# Designing a Binder for an XRE-Family Transcriptional Regulator

What is the target? It is a transcriptional regulator from Sphingobacterium with an XRE-family helix-turn-helix domain, a fold best known for binding DNA.

The target's sequence: MTHYSDIELEIINISLGVTIKLKRLENNLSQLDLGNMSNTDNTIVGRIERSEHISSWLNIYKVSQELNIEFSSLFILKKEIEILKMIDNCLVIEKRLTKEKQSFYNSLKIRIQNLFIELKSANEKPKNIEL

Where does the binder sit? It lies on a largely greasy surface formed by the target's Leu9, Ile12, Ile54, Trp57, Tyr61, Phe71 and Phe75. Met1, His3 and Tyr4 lie at one edge, and Asp6 and Glu10 add negative charge. The binder is a small three-helix protein that makes its contacts mainly through helices 1 and 3.

The starting binder's sequence: SEEEELESLENERAVLAFKFAVENVTDAKELKRIYRQFREKYPNPELLRAAFQFALYSLRKAAKRRRQ

The two are predicted to dock like this:
Amino acid sequence: MTHYSDIELEIINISLGVTIKLKRLENNLSQLDLGNMSNTDNTIVGRIERSEHISSWLNIYKVSQELNIEFSSLFILKKEIEILKMIDNCLVIEKRLTKEKQSFYNSLKIRIQNLFIELKSANEKPKNIEL
Amino acid sequence: SEEEELESLENERAVLAFKFAVENVTDAKELKRIYRQFREKYPNPELLRAAFQFALYSLRKAAKRRRQ
Repeated sequence: MTHYSDIELEIINISLGVTIKLKRLENNLSQLDLGNMSNTDNTIVGRIERSEHISSWLNIYKVSQELNIEFSSLFILKKEIEILKMIDNCLVIEKRLTKEKQSFYNSLKIRIQNLFIELKSANEKPKNIEL
Repeated sequence: SEEEELESLENERAVLAFKFAVENVTDAKELKRIYRQFREKYPNPELLRAAFQFALYSLRKAAKRRRQ
């Protein structure tokens, strides 16, 4: 049985958003297209993909069904390299890679890297910061 | 197999029903009580456990925002 820490739940929430974004881009769908197809809206799709909040699992389910993603697979902790590769794949597929999109993906990679550092430190007993 | 597909579907529906049941729950003890009821009826613990852990995490985040 899997017990996820808050750090691991944060990583899962990010990888879930990246997985949905990658599949949407692979299917050449806009956020509006996916919102319409899944009986949600483009702002809900955008929020799921950006992972800034924990989205409604009903909305995640609806979107996953339209993208043919196995719903349960979205909630498994993936390896760091796998998540970073998914982010890179999104970058490769992006048709209009603006500076804003580039910044988003770069920030997301840094955030993933930092979360895995934090997770590793938590598993090895945290170092005290000397003051 | 067809049995595995039906079990997977039942587990997904159970998890969504759990998330709906706890959508407005603000008390961690009540959240745990509802989780135990679902766990007794639906024997696949992995996805249901993740749903529960995310619900607890969401509850803690909501409580933190209220303190500001």

Every structure and every outcome here is a model's opinion of the interface, computed and never measured at the bench.

## Leu31 to Ile

Does the mutation Leu31 to Ile, in helix 2 of the binder, bring about stronger binding than that of the starting design? Yes, stronger binding is predicted, and the mutation is carried forward. Yet neither the old leucine nor the new isoleucine steadily touches the target. The one recorded change is elsewhere: the binder's Pro45 loses its contact with the target's Met1. The contacts do not explain the gain.

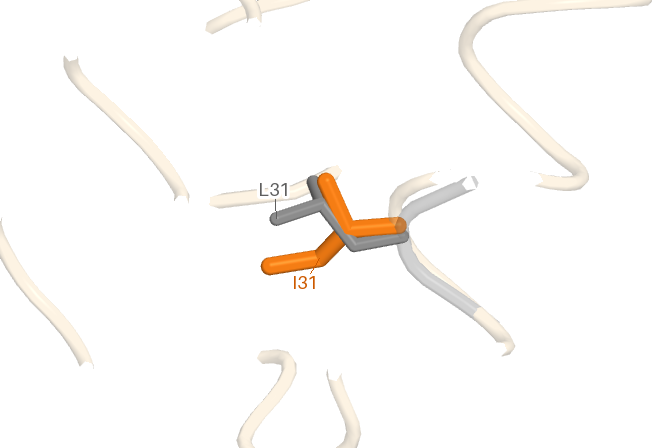
Leu31 to Ile, with the old side chain in gray and the new one in orange; target residues are blue in these close-ups, but none is near enough to be drawn here. These views use one predicted model apiece and draw its polar contacts as dashes; the text counts only contacts that most of the models share.

## Ala55 to Arg

Does Ala55 to Arg, in helix 3, give this binder better affinity for the target than the best design so far has? No, much poorer affinity is predicted, and the mutation is dropped. Ala55 has no steady contact with the target, but its neighbor Phe54 is buried in the greasy surface. With arginine, the model no longer settles on a placement for the binder. Perhaps a long, charged side chain is hard to fit where a very small one sat.

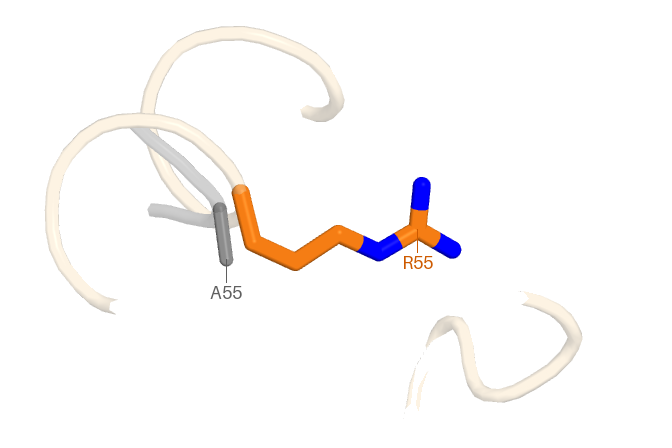
Ala55 to Arg, with no target residue near enough to be drawn.

## Leu9 to Ala, Glu12 to Ala, Phe54 to Met, Tyr57 to Leu

Do these four mutations together weaken or strengthen the binder's grip on the target? They weaken it greatly, by prediction, and the best design so far stands. In that design, Glu12 hydrogen-bonds to the target's Tyr61 and also packs against Phe71. Phe54 fills a pocket lined by Leu9, Ile12, Ile54 and Trp57, while Tyr57 packs on Asp6, Leu9 and Ile54 and hydrogen-bonds to Glu10. The binder's own Leu9 only grazes Tyr61. The changed binder has no reliable placement. Losing aromatic and polar groups at once may be the cause, but the trial cannot say which loss matters most.

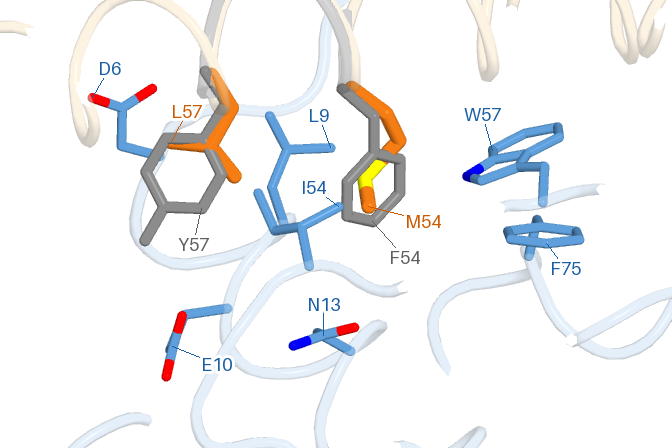
Phe54 to Met and Tyr57 to Leu, the variant laid onto the earlier design's pose, near the target's Leu9, Glu10, Ile54 and Trp57.

## Lys19 to Met

Does Lys19 to Met, in helix 1, bring about stronger binding than that of the best design so far? No, binding is predicted to weaken severely, so lysine stays. Lys19 lies against the target's Trp57. Methionine is greasy and might be expected to suit that neighbor, yet the model finds no dependable pose. The contacts leave this result unexplained.

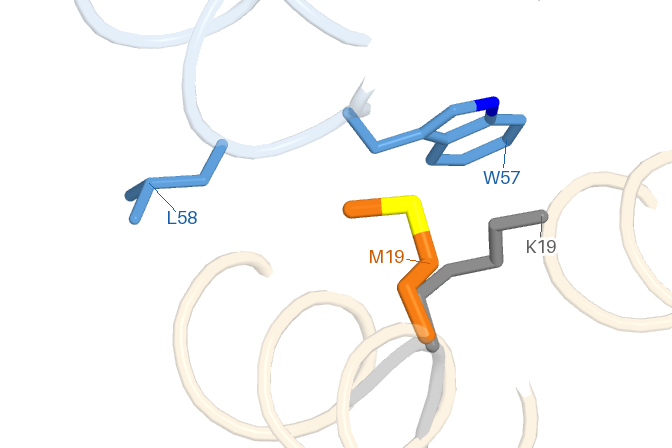
Lys19 to Met, the variant laid onto the earlier design's pose, near the target's Trp57 and Leu58.

## Phe54 to Trp

Does Phe54 to Trp give the binder better affinity for the target than the best design so far has? No, far poorer affinity is predicted, and phenylalanine is kept. It packs among the target's Leu9, Ile12, Ile54 and Trp57. Tryptophan is also aromatic and greasy, but it is larger, and the binder loses its trusted placement. The likely problem is size: the pocket seems to have little room to spare.

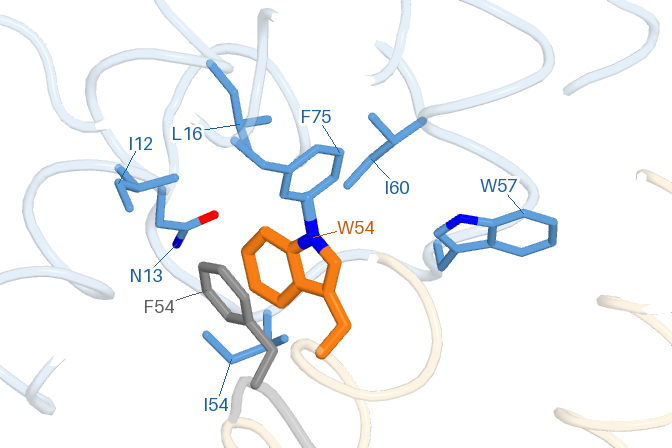
Phe54 to Trp, near the target's Ile12, Leu16, Ile54, Trp57 and Phe75.

## Ser8 to Arg

Does Ser8 to Arg, near the start of helix 1, weaken or strengthen the grip of this binder on the target? It strengthens it, according to the prediction, and the arginine is carried forward. Ser8 makes no steady contact with the target, whereas Arg8 packs against the target's Glu70. Opposite charges attract, which probably helps.

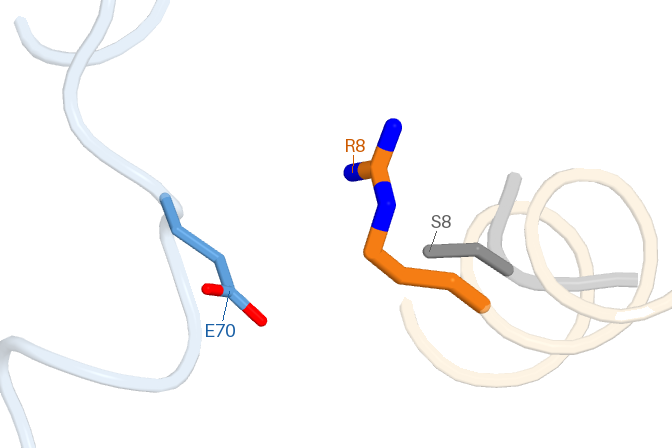
Ser8 to Arg, near the target's Glu70.

## Glu12 to Gln, Lys19 to Met, Glu46 to Lys, Arg49 to Ser

Does this set of four bring about stronger binding than that of the best design so far? No, binding is predicted to be far weaker, and none of the four is kept. Before the change, Glu12 packs on the target's Tyr61 and Phe71, Lys19 on Trp57, and Arg49 on Met1, while Glu46 touches nothing steadily. Afterward the binder cannot be placed with confidence. Lys19 to Met alone has already failed, so it may be enough to explain this result, though the other three remain untested here.

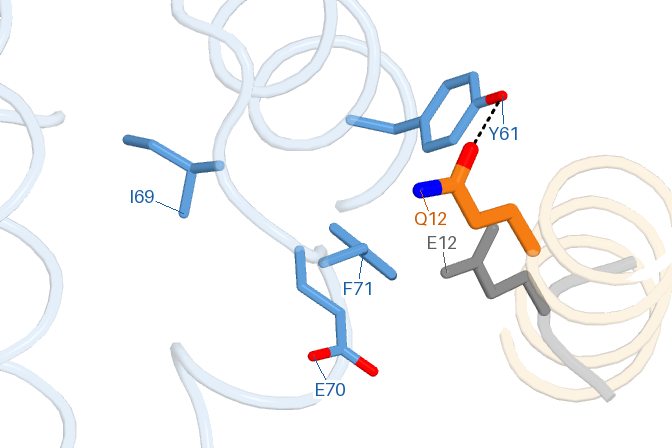
Glu12 to Gln, near the target's Tyr61, Glu70 and Phe71.

## Val15 to Ile, Leu47 to Trp, Arg49 to Val, Arg65 to Tyr

Do these four mutations give the binder better affinity for the target than the best design so far has? No, much poorer affinity is predicted, and they are set aside. Val15 packs on the target's Trp57, Leu47 on Trp57, Ser72 and Phe75, and Arg49 on Met1; Arg65 only skims His53. The variant has no convincing pose. Leucine to tryptophan is the largest gain in bulk and may crowd the site, but nothing isolates it.

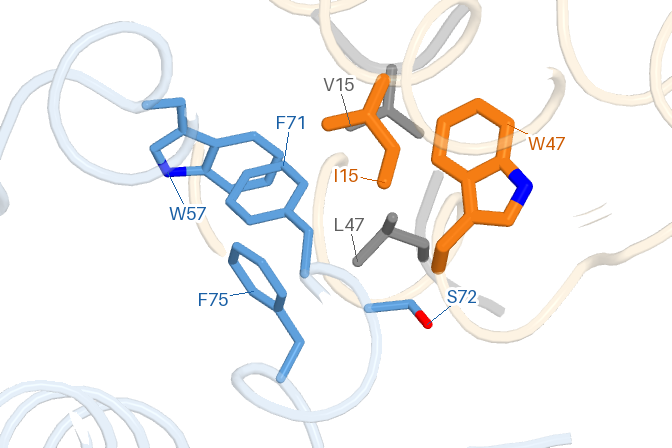
Val15 to Ile and Leu47 to Trp, near the target's Trp57, Phe71, Ser72 and Phe75.

## Lys19 to Met, Lys32 to Glu, Arg39 to Leu, Gln53 to Leu

Do these four together weaken or strengthen the binder's grip on the target? They weaken it greatly, the model predicts, and the best design so far is unchanged. This time the binder is placed, but in a shifted pose. Met19 still packs on the target's Trp57, and positions 32 and 39 make no steady contact before or after. Gln53 hydrogen-bonds to the backbone of Thr2 and Tyr4 and packs on His3, Tyr4 and Leu9; Leu53 keeps only the packing on Tyr4. Elsewhere, Glu12 gains a hydrogen bond to Tyr61 and Ala50 touches Phe75, but Leu16 loses Phe71, and Leu47 and Ala51 lose Trp57. A greasy side chain cannot replace glutamine's hydrogen bonds, a plausible part of the loss.

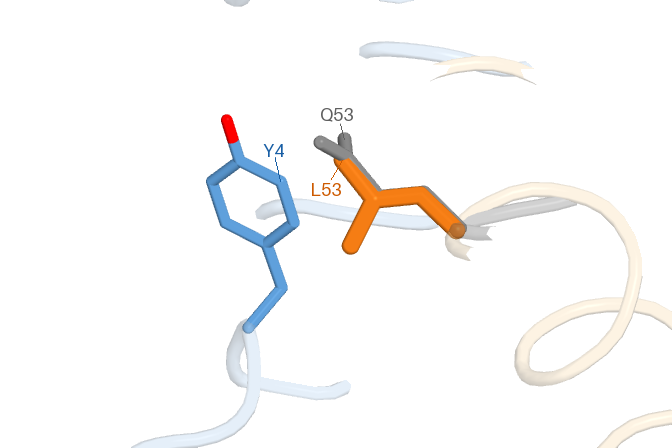
Gln53 to Leu, the old binder laid onto the new pose, near the target's Tyr4.

## Glu12 to Gln

Does Glu12 to Gln, now on its own, bring about stronger binding than that of the best design so far? No, weaker binding is predicted, and glutamate stays. It packs on the target's Tyr61 and Phe71, while Gln12 keeps only Phe71. The two side chains are close in size, but glutamine lacks the charge. The lost contact with Tyr61 may account for the drop.

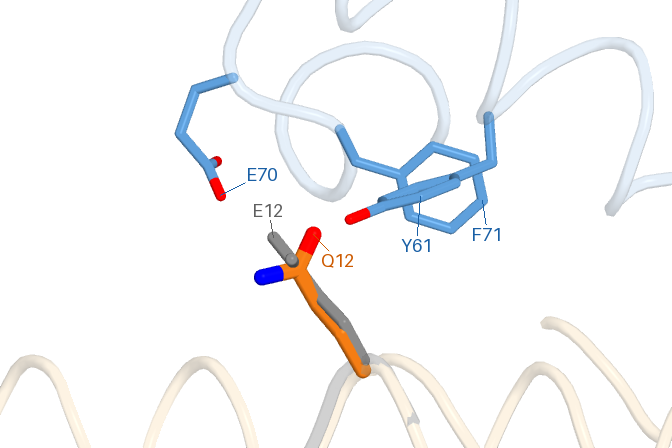
Glu12 to Gln, near the target's Tyr61, Glu70 and Phe71.

## Leu16 to Ile

Does Leu16 to Ile, in helix 1, give the binder better affinity for the target than the best design so far has? No, far poorer affinity is predicted, and leucine is retained. Leu16 packs on the target's Trp57, Tyr61 and Phe71. Ile16 keeps Tyr61 and picks up Leu58, but loses Trp57 and Phe71. Both side chains are equally bulky hydrocarbons, so the difference in shape is the likelier reason.

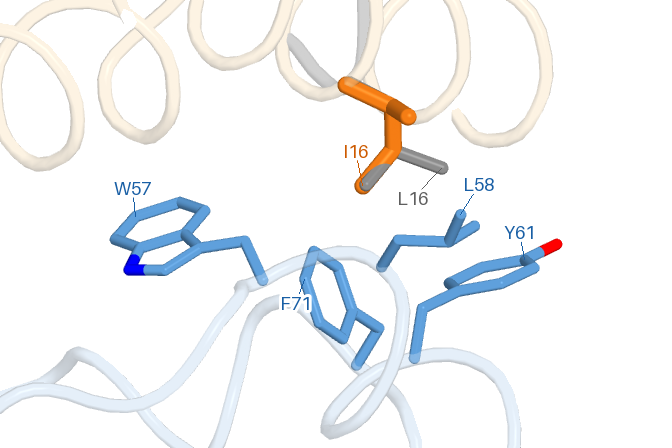
Leu16 to Ile, near the target's Trp57, Leu58, Tyr61 and Phe71.

## Val15 to Met, Asn44 to Trp, Glu46 to His, Phe54 to Trp

Do these four mutations weaken or strengthen the grip of this binder on the target? They weaken it severely, by prediction, and none is adopted. Val15 packs on the target's Trp57, and Phe54 on Leu9, Ile12, Ile54 and Trp57; loop residues Asn44 and Glu46 touch nothing steadily. The model again finds no firm placement. Phe54 to Trp has failed alone, so the same excess of bulk could be at work, whatever the others add.

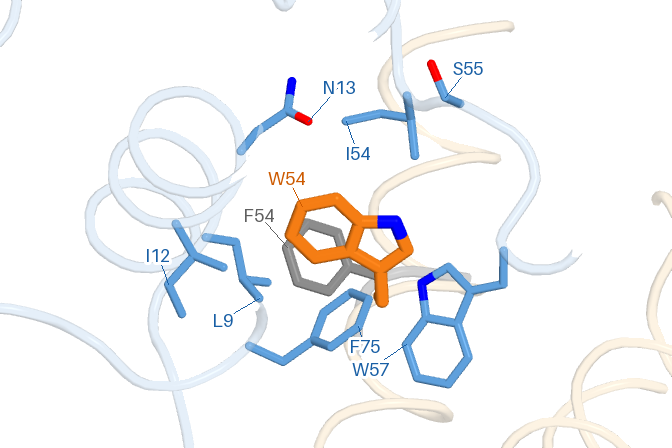
Phe54 to Trp, near the target's Leu9, Ile12, Ile54, Trp57 and Phe75.

## Leu16 to Val, Lys19 to Met, Arg49 to Leu, Ser58 to Met

Does this combination bring about stronger binding than that of the best design so far? Yes, stronger binding is predicted, and all four mutations are carried forward. The pose shifts. Val16 keeps the target's Tyr61 and Phe71 but gives up Trp57. Met19 holds Trp57 and adds Phe71 and Phe75, Leu49 adds Thr2 and Tyr4 to Met1, and Met58 adds Trp57 to Ile54. Arg8 now forms a salt bridge with Glu70. There are costs: Glu12 leaves Tyr61 and packs on Glu70, whose charge is the same as its own, and Val15 and Leu47 lose Trp57. The added greasy contact probably helps, but no single mutation can claim the gain.

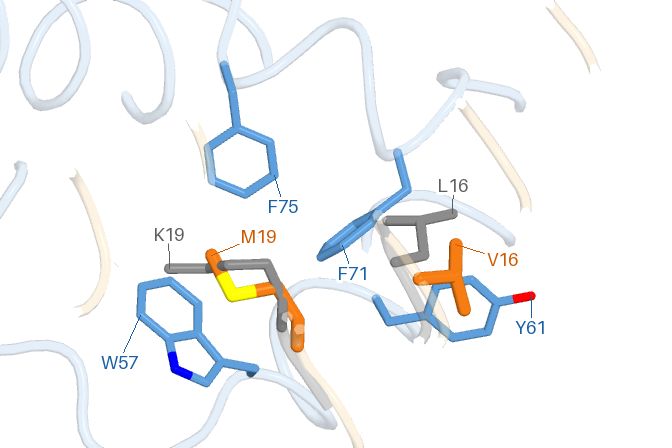
Leu16 to Val and Lys19 to Met, the old binder laid onto the new pose, near the target's Trp57, Tyr61, Phe71 and Phe75.

## Glu12 to Gln, Glu23 to Arg, Leu47 to Lys, Leu49 to Ile

Do these four give the binder better affinity for the target than the best design so far has? No, much poorer affinity is predicted, and they are discarded. Glu12 hydrogen-bonds to the target's Ser72 and to the backbone of Phe71 and Ser72; Gln12 keeps only the bond to Phe71. Glu23, in a loop, hydrogen-bonds to Ser56 and to the backbone of Trp57 and Leu58, but Arg23 merely brushes Trp57. Lys47 gains a salt bridge with Glu70 and still packs on Ser72 and Ile76. Ile49 loses Met1, Thr2 and Tyr4. The one new salt bridge seems not to repay the lost hydrogen bonds and packing.

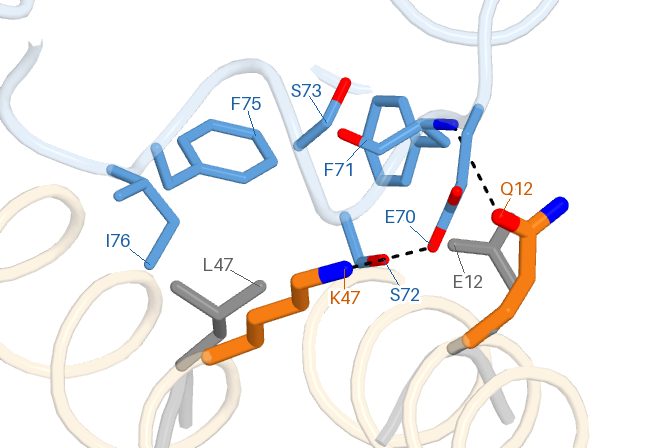
Glu12 to Gln and Leu47 to Lys, near the target's Glu70, Phe71, Ser72 and Ile76.

## Glu23 to Ile, Ala50 to Leu, Gln53 to Glu, Phe54 to Tyr

Do these four weaken or strengthen the binder's grip on the target? They weaken it greatly in the model's prediction, and the best design so far holds. There, Glu23 has its hydrogen bonds around Ser56, Ala50 packs on Tyr4, and Gln53 hydrogen-bonds to the backbone of Tyr4. Phe54 sits among Leu9, Ile12, Asn13, Leu16, Ile54, Trp57 and Phe75. The variant has no dependable pose. Isoleucine cannot make glutamate's side-chain hydrogen bonds, and tyrosine brings a polar group into a mostly greasy pocket; either could contribute.

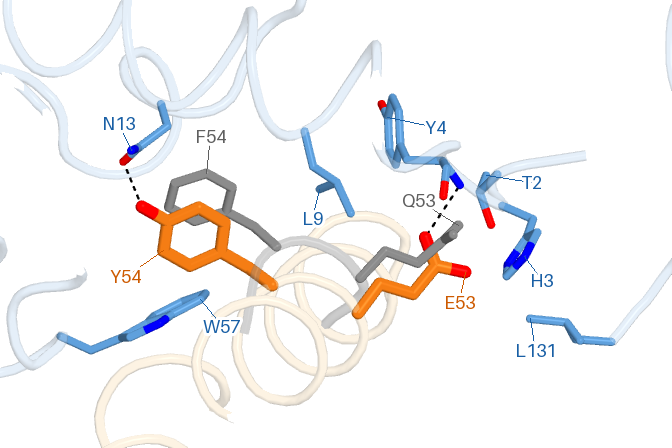
Gln53 to Glu and Phe54 to Tyr, near the target's His3, Tyr4, Leu9 and Trp57.

## Gln53 to Glu

Does Gln53 to Glu, taken alone, bring about stronger binding than that of the best design so far? No; predicted binding is about the same, and glutamine is kept. Both side chains pack on the target's His3, Tyr4 and Leu9, and both hydrogen-bond to the backbone of Tyr4. They are similar in size and both polar, which fits the even result.

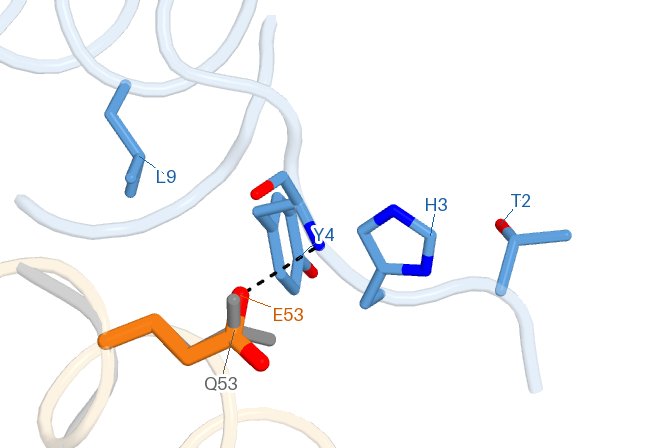
Gln53 to Glu, near the target's Thr2, His3, Tyr4 and Leu9.

## Ala50 to Pro

Does Ala50 to Pro, in helix 3, give the binder better affinity for the target than the best design so far has? No, far poorer affinity is predicted, and alanine remains. Ala50 packs on the target's Tyr4, and with proline the placement is lost. Proline tends to disrupt a helix, and this helix carries much of the interface, so the damage probably reaches beyond one contact.

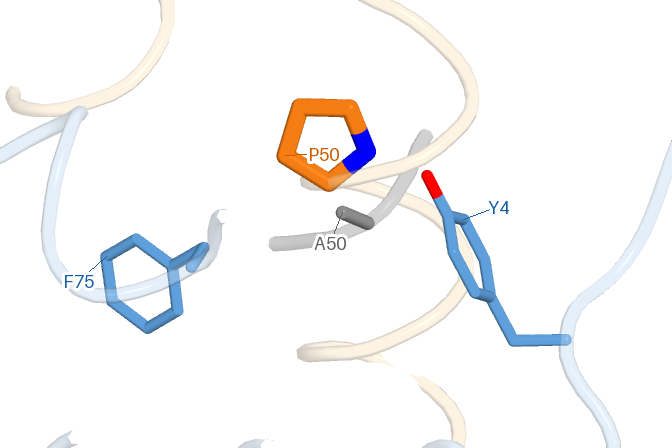
Ala50 to Pro, the variant laid onto the earlier design's pose, near the target's Tyr4 and Phe75.

## Glu12 to Tyr, Arg39 to Glu, Leu47 to Ile, Tyr57 to Leu

Do these four weaken or strengthen the grip of this binder on the target? They weaken it severely, by prediction, and are not carried forward. Glu12 holds Ser72 and the nearby backbone by hydrogen bonds, Leu47 packs on Ser72 and Ile76, and Tyr57 packs on Asp6, Leu9 and Glu10 and hydrogen-bonds to Glu10. Arg39 hardly reaches Met1. The new binder has no credible pose. Leucine at position 57 cannot make tyrosine's hydrogen bond, one possible cause among several.

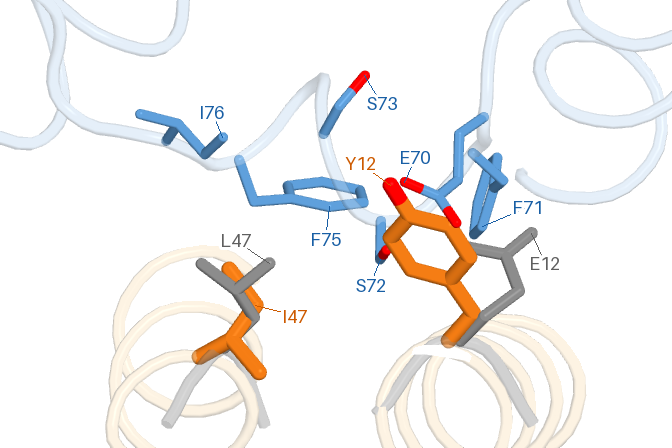
Glu12 to Tyr and Leu47 to Ile, the variant laid onto the earlier design's pose, near the target's Glu70, Phe71, Ser72 and Ile76.

## The best design overall

Which design comes out on top? It is the one carrying Ser8 to Arg, Leu16 to Val, Lys19 to Met, Leu31 to Ile, Arg49 to Leu and Ser58 to Met. Its predicted binding is far better than the starting design's.

The best binder's sequence: SEEEELERLENERAVVAFMFAVENVTDAKEIKRIYRQFREKYPNPELLLAAFQFALYMLRKAAKRRRQ

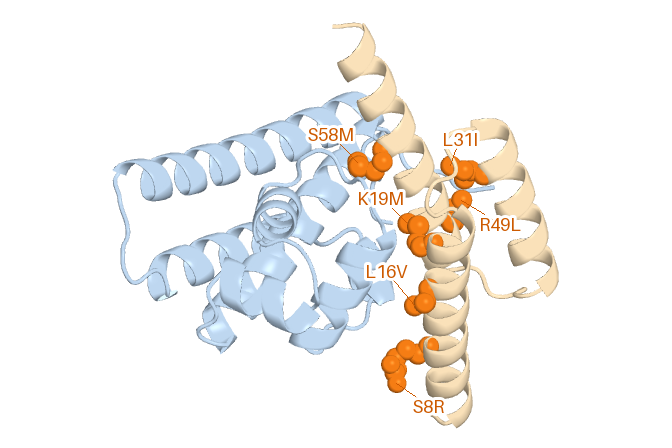
The whole complex, with the target in pale blue, the binder in pale orange, and the side chains that differ from the start as orange spheres.

## What this target wants from a binder

What do the predictions favor? At the center, a greasy helix 3 with phenylalanine at position 54. Tryptophan fails there alone, and methionine and tyrosine fail in company. Around it, Val16, Met19, Leu49 and Met58 supply greasy contact, but they arrived together. Met19 fails alone in an earlier design, so its value seems to depend on its surroundings. Isoleucine fails alone at position 16 and, in company, loses every steady contact at position 49.

Where does polarity belong? At the rim. Glu12 is favored over glutamine, even beside the target's Glu70, and Glu23 suits the hydrogen-bonding groups around Ser56, though its replacements were tried only in groups. Position 53 accepts glutamine or glutamate about equally, while leucine appears only in a losing group. Tyr57 bonds to Glu10, and its replacement by leucine was never tested alone.

Where does positive charge help? Near the target's acids: Arg8 meets Glu70, Arg60 meets Asp6, and Lys61 meets Glu10, although the last two were never varied.

What should be avoided? Extra bulk at position 54, arginine at position 55, and proline at position 50 within helix 3. And Ile31 is a reminder to stay modest: it is favored without touching the target, for reasons the contacts do not show.